A lone glutamate stands out on a largely hydrophobic helix of this target, a resolvase/invertase-type recombinase catalytic domain-containing protein from Actinomycetes. The binder is a nanobody that covers this helix and a neighbouring loop.

Target sequence: MPSSEKEPAYGYLRLIDVPDDEVEVLEKQLREYAHAHNLRLLDIHHDRGRGLSVGQVVAMLQRGGIQHLVVPSLEHVSSHPIVRMVFCEAVYLDAGAEVHEVLGEQDQSEHSD

Starting nanobody: AVQLQASGGGFVQPGGSLRLSCAASGFTSSIDAMGWFRQAPGKEREFVSAINRNTGRAYYADSVKGRFTISRDNSKNTVYLQMNSLRAEDTATYYCAAVKIDYGNLGDPDEYWGQGTQVTVSS

Structure prediction before any mutation:
């Protein structure tokens, strides 16, 4: 690609009883983030109640050779602080990938270490 | 099922130390992480510390970094919280928690809670 190179990315949305119009807003936010960060968003996984485990997310990334996972926020993925920490660790150590928080970068303006 | 037994609470003066223990029993082979939360009167329960049982990686809330240390003894299915340089604001009921992540989904993990143990820091 002579004009630009974009690394592939997957999105992940956890959607329990979420109206279709709200899903569209979340999808747009992920696509806008990927565009702004030079990522090619290949697919967005919609988790509507079957549930993915940490291991299933890692396997999905490994099968695709994907090193970028885009989510609205870690709170969106799980409200449990311990789960959020283990999830990020597994994505990094086991899949060799990075979790991108679309809303955490823009909306919260986190300044703590 | 998993049962968690927390112990080690007590009364201590500011600057003192306490060591909390949380022992897991039952079907413990799939517990991925264990940790501590606390709740002071009139406040919401807050995260204190956790340890990944498989990797040994430890995590801390900002308010306790440098003063508290979490550790594990997987042979006893037990985690410990060494609390040093205790302050009045550390006074709370401390709750042990365990999660099974590999078998649950991200948004609804299998989680287990112990009974609280009281820590009181006063002069």
């Amino acid at each position: 690609m002579p004009s630009s190179e974009k690394e592939p990315a997957y999105g992940y949305l956890r959607l329990i009883d979420v109206p279709d119009d709200e899903v569209e807003v979340l999808e747009k936010q992920l696509r806008e983030y990927a565009h702004a960060h030079n990522l090619r968003l290949l697919d967005i996984h919609h988790d509507r109640g079957r549930g993915l485990s940490v291991g299933q997310v890692v396997a999905m990334l490994q099968r695709g050779g994907i090193q970028h996972l885009v989510v609205p926020s870690l709170e969106h993925v799980s409200s449990h602080p311990i789960v959020r920490m283990v999830f990020c660790e597994a994505v990094y150590l086991d899949a060799g990938a990075e979790v991108h928080e679309v809303l955490g970068e823009q909306d919260q303006s986190e300044h703590s270490d | 099922a998993v049962q968690l037994q927390a112990s080690g609470g007590g009364f201590v003066q500011p600057g003192g130390s306490l060591r909390l223990s949380c022992a897991a029993s039952g079907f413990t082979s799939s517990i991925d992480a264990m940790g501590w939360f606390r709740q002071a009167p009139g406040k919401e329960r807050e995260f204190v510390s956790a340890i990944n049982r498989n990797t040994g990686r430890a995590y801390y809330a900002d308010s306790v970094k440098g003063r508290f240390t979490i550790s594990r003894d997987n042979s006893k299915n037990t985690v410990y919280l060494q609390m040093n340089s205790l302050r009045a604001e550390d006074t709370a009921t401390y709750y042990c928690a365990a999660v099974k992540i590999d078998y649950g989904n991200l948004g609804d993990p299998d989680e287990y809670w112990g009974q609280g143990t009281q820590v009181t820091v006063s002069s």

All structures and binding effects here are computed and would need confirming by experiment. Numbering runs sequentially along each chain, without an antibody scheme.

At the start, the binder's CDR2 surrounds that glutamate, Glu89, while its framework residues Phe37 and Phe47 cover target His80, Pro81, Ile82 and Met85. CDR3 reaches toward the target loop around Leu52. Each mutant is made from and compared with the template, the best design so far.

## Mutant 1: p.Val99Asp and p.Asp102His

Together, p.Val99Asp and p.Asp102His in CDR3 are expected to lower affinity sharply. In the template, Val99 rests against target His80 and Ile82, while Asp102 only grazes target Ser53. The mutant has no reliable modelled pose. Burying a carboxylate beside isoleucine is a plausible cost, but the two changes cannot be separated.

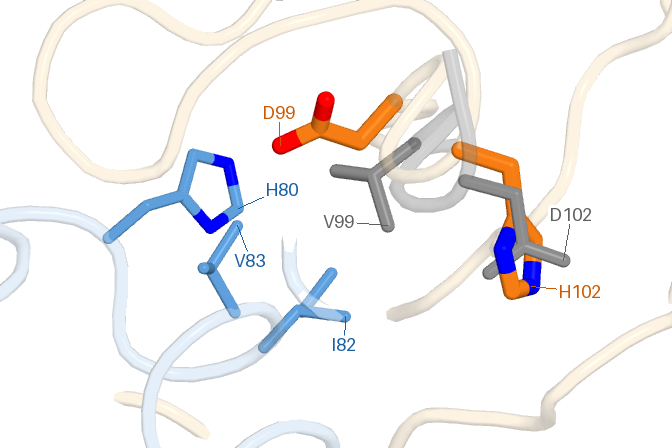
The p.Val99Asp and p.Asp102His changes near target His80, Ile82 and Val83, with old side chains gray, new ones orange and target residues blue. Only one of the repeated predictions is pictured each time, with dashes for its possible hydrogen bonds; the text follows the consensus of the predictions, so the two can differ.

## Mutant 2: p.Thr55His

The p.Thr55His mutant is predicted to bind about as strongly as the template. This CDR2 position trades a hydrogen bond to target Glu89 for packing against target Leu93, and contacts with target Met85 and His80 also change. Gains and losses may cancel, and Thr55 stays.

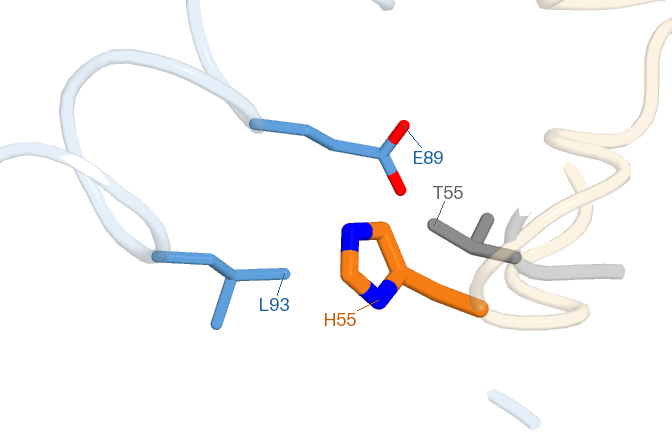
The p.Thr55His change with target Glu89 and Leu93.

## Mutant 3: p.Pro109Ser

If p.Pro109Ser is introduced in CDR3, the predicted verdict is improvement. Proline lies against target His80 and Val83, whereas serine only brushes Val83. Elsewhere, binder Tyr103 gains a backbone hydrogen bond with target Val54 and packing on Val86, and binder Leu106 reaches target Val83. The binder gives up Arg57's salt bridge and part of Ile101's packing. Removing the rigid proline may let the loop settle more favourably. This mutant becomes the template.

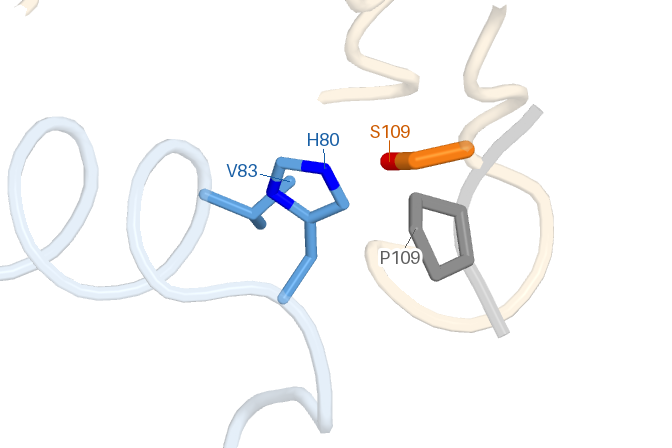
The p.Pro109Ser change with target His80 and Val83.

## Mutant 4: p.Gly35Tyr and p.Asn105Glu

For p.Gly35Tyr with p.Asn105Glu, predicted binding is far lower. Gly35 in CDR1 sits at the edge of target Ile82, and Asn105 in CDR3 hydrogen-bonds to the backbone of target Arg50. No dependable pose emerges. Tyrosine may crowd the helix, or glutamate may suit the target backbone less well than an amide does.

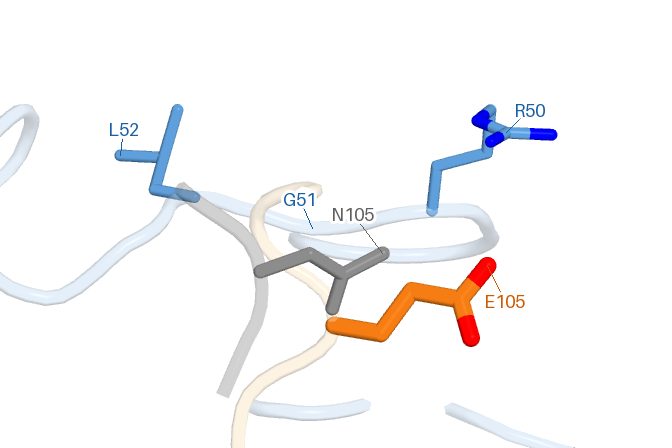
The p.Asn105Glu change with target Arg50, Gly51 and Leu52.

## Mutant 5: p.Leu106Phe

The CDR3 change p.Leu106Phe is expected to reduce affinity greatly. Leucine nestles among target Leu52, Val54, Val83 and Phe87, and its backbone pairs with that of Leu52. With phenylalanine, the binder cannot be placed with confidence. Both side chains are hydrophobic, so the likely problem is fitting a larger, rigid ring into this pocket.

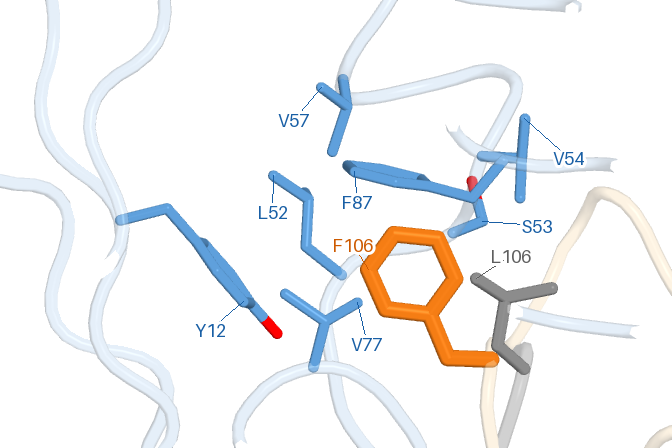
The p.Leu106Phe change among target Tyr12, Leu52, Val54, Val77 and Phe87.

## Mutant 6: p.Tyr59Leu and p.Tyr103His

The mutant carrying p.Tyr59Leu and p.Tyr103His is predicted to bind much less strongly. In CDR2, Leu59 still meets target Met85 and reaches the terminal Asp113, but loses tyrosine's packing and hydrogen bond with target Glu89. In CDR3, His103 makes no lasting contact where tyrosine engages target Val54 and Val86. Either loss could account for the drop.

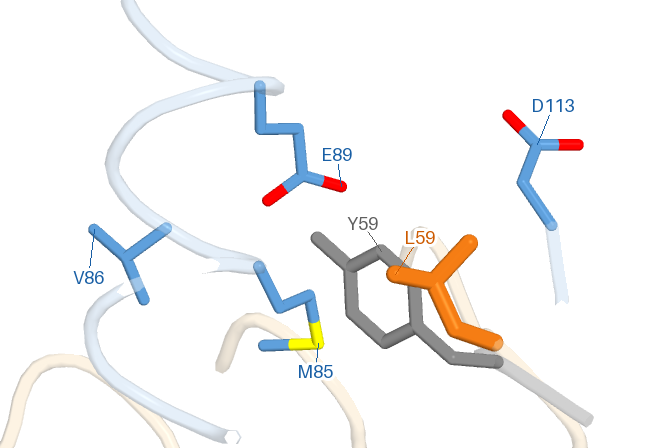
The p.Tyr59Leu change with target Met85, Val86, Glu89 and Asp113.

## Mutant 7: p.Tyr59Phe and p.Gly104Tyr

If p.Tyr59Phe and p.Gly104Tyr are introduced, binding is predicted to improve. Binder Phe59 keeps the ring against target Met85 and Glu89, so the hydroxyl's hydrogen bond appears dispensable. In CDR3, Tyr104 skims target Leu52 and Ser53 just as glycine does, and Tyr103 loses contact with target Val86. These contacts do not explain the gain. Both changes enter the template.

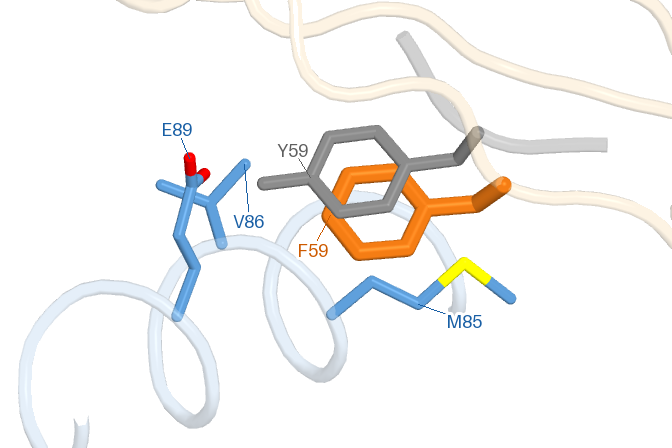
The p.Tyr59Phe change with target Met85, Val86 and Glu89.

## Mutant 8: p.Thr55Asn and p.Tyr103Ile

For p.Thr55Asn with p.Tyr103Ile, computed binding is much lower. Binder Asn55 lets go of target Glu89, and Ile103 loses the backbone bond and packing with target Val54, merely grazing Ser53. The pose shifts, costing binder Val99 some packing and Asn105 its hydrogen bond. Loosening both loops at once may be what moves the binder.

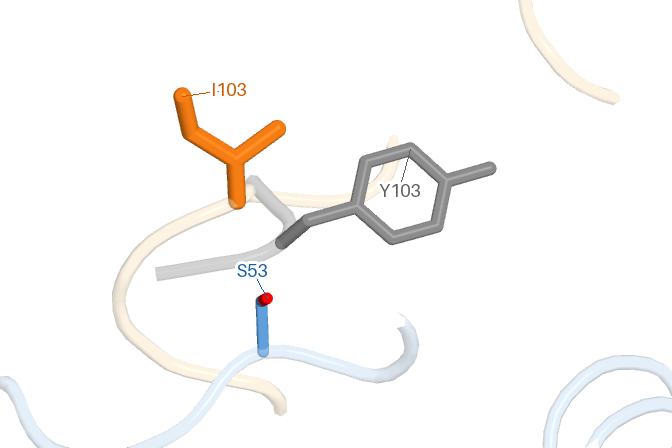
The p.Tyr103Ile change near target Ser53, with the old binder laid onto the new pose.

## Mutant 9: p.Asn52Tyr

In CDR2, p.Asn52Tyr is expected to weaken affinity severely. Asparagine hydrogen-bonds to target Glu89, whereas tyrosine lies against Val86 and Glu89 without that bond. Binder Thr55 also loses its packing on the glutamate. Added bulk seems a poor substitute for a compact, well-placed donor.

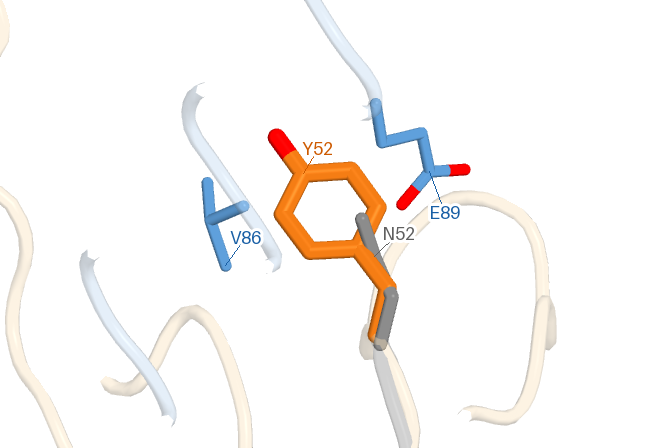
The p.Asn52Tyr change with target Val86 and Glu89.

## Mutant 10: p.Ala33Tyr and p.Phe59Met

The mutant with p.Ala33Tyr and p.Phe59Met is computed to bind far more weakly. Ala33 in CDR1 lightly touches target Ile82 and Val86, where a tyrosine may not fit. Methionine removes the binder ring covering target Met85 and Glu89. Without a trustworthy pose, either explanation remains conjecture.

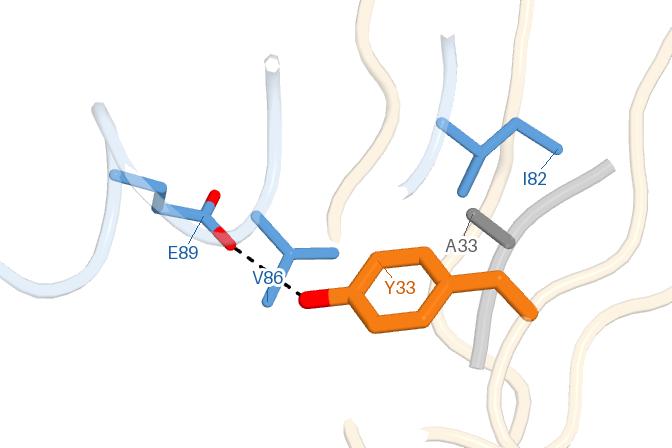
The p.Ala33Tyr change with target Ile82, Val86 and Glu89.

## Mutant 11: p.Asn52Phe and p.Phe59Tyr

If p.Asn52Phe and p.Phe59Tyr are introduced, the prediction is a large impairment. Binder Phe52 spreads over target Met85, Val86 and Glu89 but offers no hydrogen bond, and the restored Tyr59 contacts only target Met85. Binder Arg57 regains its salt bridge to the glutamate without rescuing the mutant. The result echoes p.Asn52Tyr, though neither change is isolated here.

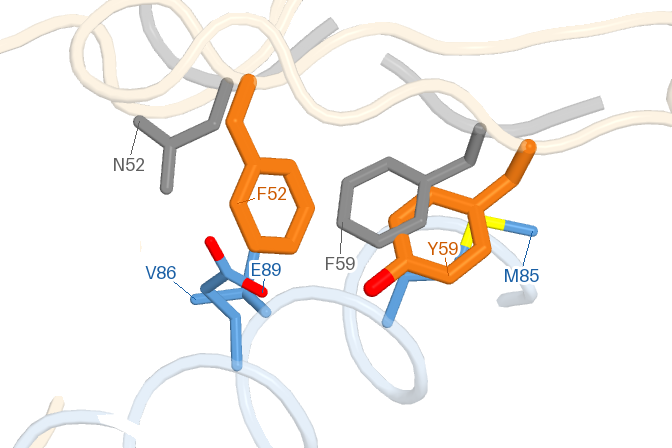
The p.Asn52Phe and p.Phe59Tyr changes with target Met85, Val86 and Glu89.

## Mutant 12: p.Met34Ile and p.Arg57His

For p.Met34Ile with p.Arg57His, predicted binding is about steady. The CDR1 change at position 34 removes only a marginal contact with target Ile82. In CDR2, His57 leans on target Glu89 as arginine does, suggesting that a full positive charge is unnecessary there. Neither change is kept.

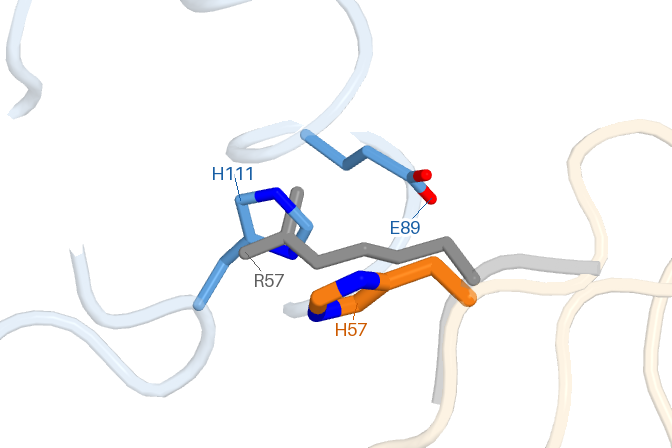
The p.Arg57His change with target Glu89 and His111.

## Mutant 13: p.Arg57Tyr and p.Tyr103Gly

Combining p.Arg57Tyr and p.Tyr103Gly is expected to lower affinity steeply. Binder Tyr57 keeps contact with target Glu89 and adds Leu93. Binder Gly103, however, loses both the backbone bond and the packing with target Val54, and nearby CDR3 contacts rearrange. Histidine, isoleucine and glycine all lack that bond in their mutants, so the tyrosine side chain may hold its own backbone in place.

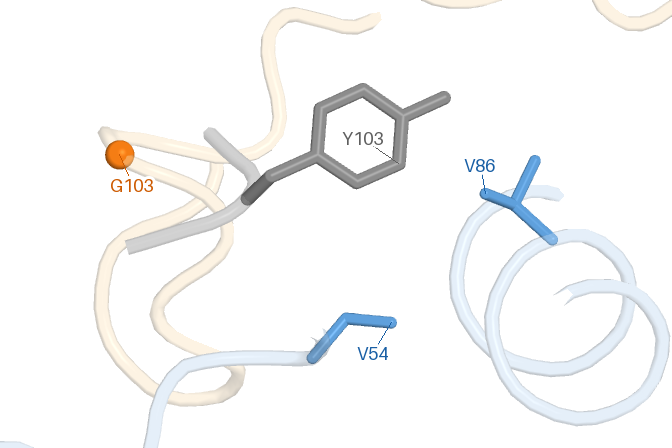
The p.Tyr103Gly change with target Val54 and Val86.

## Mutant 14: p.Tyr104Gly and p.Asp110Glu

The mutant with p.Tyr104Gly and p.Asp110Glu, both in CDR3, is predicted to bind more strongly. Position 104 returns to glycine and still only skims target Leu52 and Ser53, while neither acid at position 110 holds a stable target contact. The contacts offer no explanation, and neither change can claim the gain alone. Both are carried into the template.

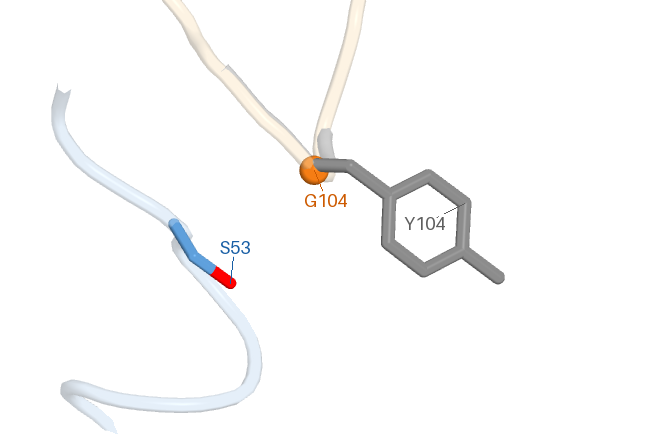
The p.Tyr104Gly change near target Ser53.

## Mutant 15: p.Arg57Tyr and p.Asn105Asp

If p.Arg57Tyr and p.Asn105Asp are introduced, the computed verdict is impairment. Binder Tyr57 preserves packing on target Glu89. Binder Asp105 stays against target Gly51 but loses the hydrogen bond to the Arg50 backbone. Aspartate's lack of a side-chain donor is a plausible cause, although the tyrosine may contribute.

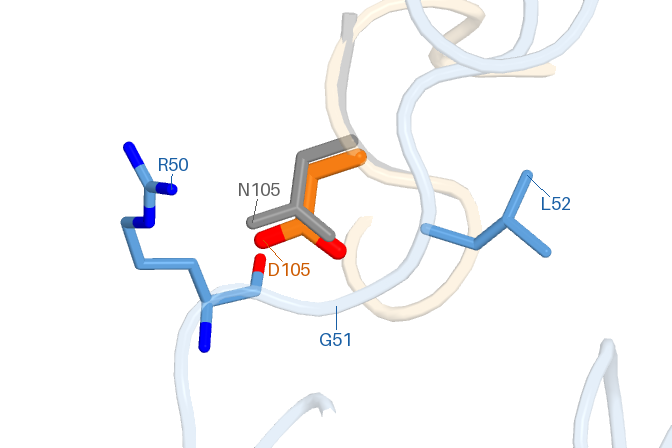
The p.Asn105Asp change with target Arg50, Gly51 and Leu52.

## Mutant 16: p.Asn52Asp and p.Gly104Arg

For p.Asn52Asp with p.Gly104Arg, modelled binding is lower. Binder positions 52 and 55 both lose their hydrogen bonds and packing with target Glu89, as might follow from repulsion between two carboxylates. Binder Arg104 remains peripheral, and a new contact from Arg57 to target Leu93 does not compensate. The template stands.

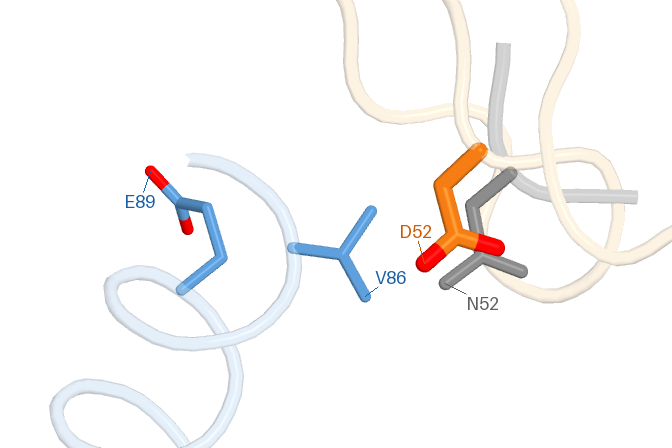
The p.Asn52Asp change with target Val86 and Glu89.

## The resulting design

The best design is mutant 14, which differs from the start by p.Tyr59Phe, p.Pro109Ser and p.Asp110Glu. It is predicted to bind far better than the start, with a confidently modelled interface.

Final nanobody: AVQLQASGGGFVQPGGSLRLSCAASGFTSSIDAMGWFRQAPGKEREFVSAINRNTGRAFYADSVKGRFTISRDNSKNTVYLQMNSLRAEDTATYYCAAVKIDYGNLGDSEEYWGQGTQVTVSS

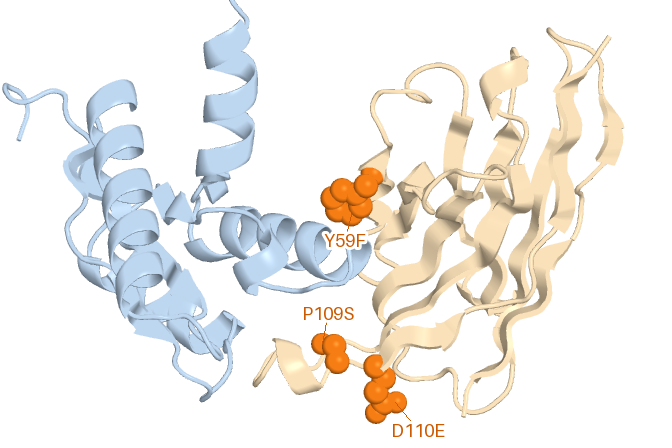
The whole final complex, with the target pale blue, the binder pale orange and side chains that differ from the start as orange spheres.

## What the target wants

Around target Glu89, the predictions favour a compact hydrogen-bond donor at binder position 52, where asparagine outperforms every mutant tried. Binder Thr55 and Arg57 support it, though each tolerates histidine. The helix's hydrophobic face is covered by binder Phe37, Phe47, Ala50, Val99 and Ile101, along with a ring at position 59 that appears to need no hydroxyl.

Along target Arg50 to Val54, the predictions favour backbone hydrogen bonds from binder Tyr103 and Leu106, an amide at 105, and the leucine side chain in the hydrophobic pocket. Serine is preferred to proline at binder position 109.

The clearest things to avoid are aromatic rings at binder positions 52 and 106. Paired changes also argue, less directly, against acids at 52, 99 and 105, bulky residues at 33 and 35, and replacing Tyr103.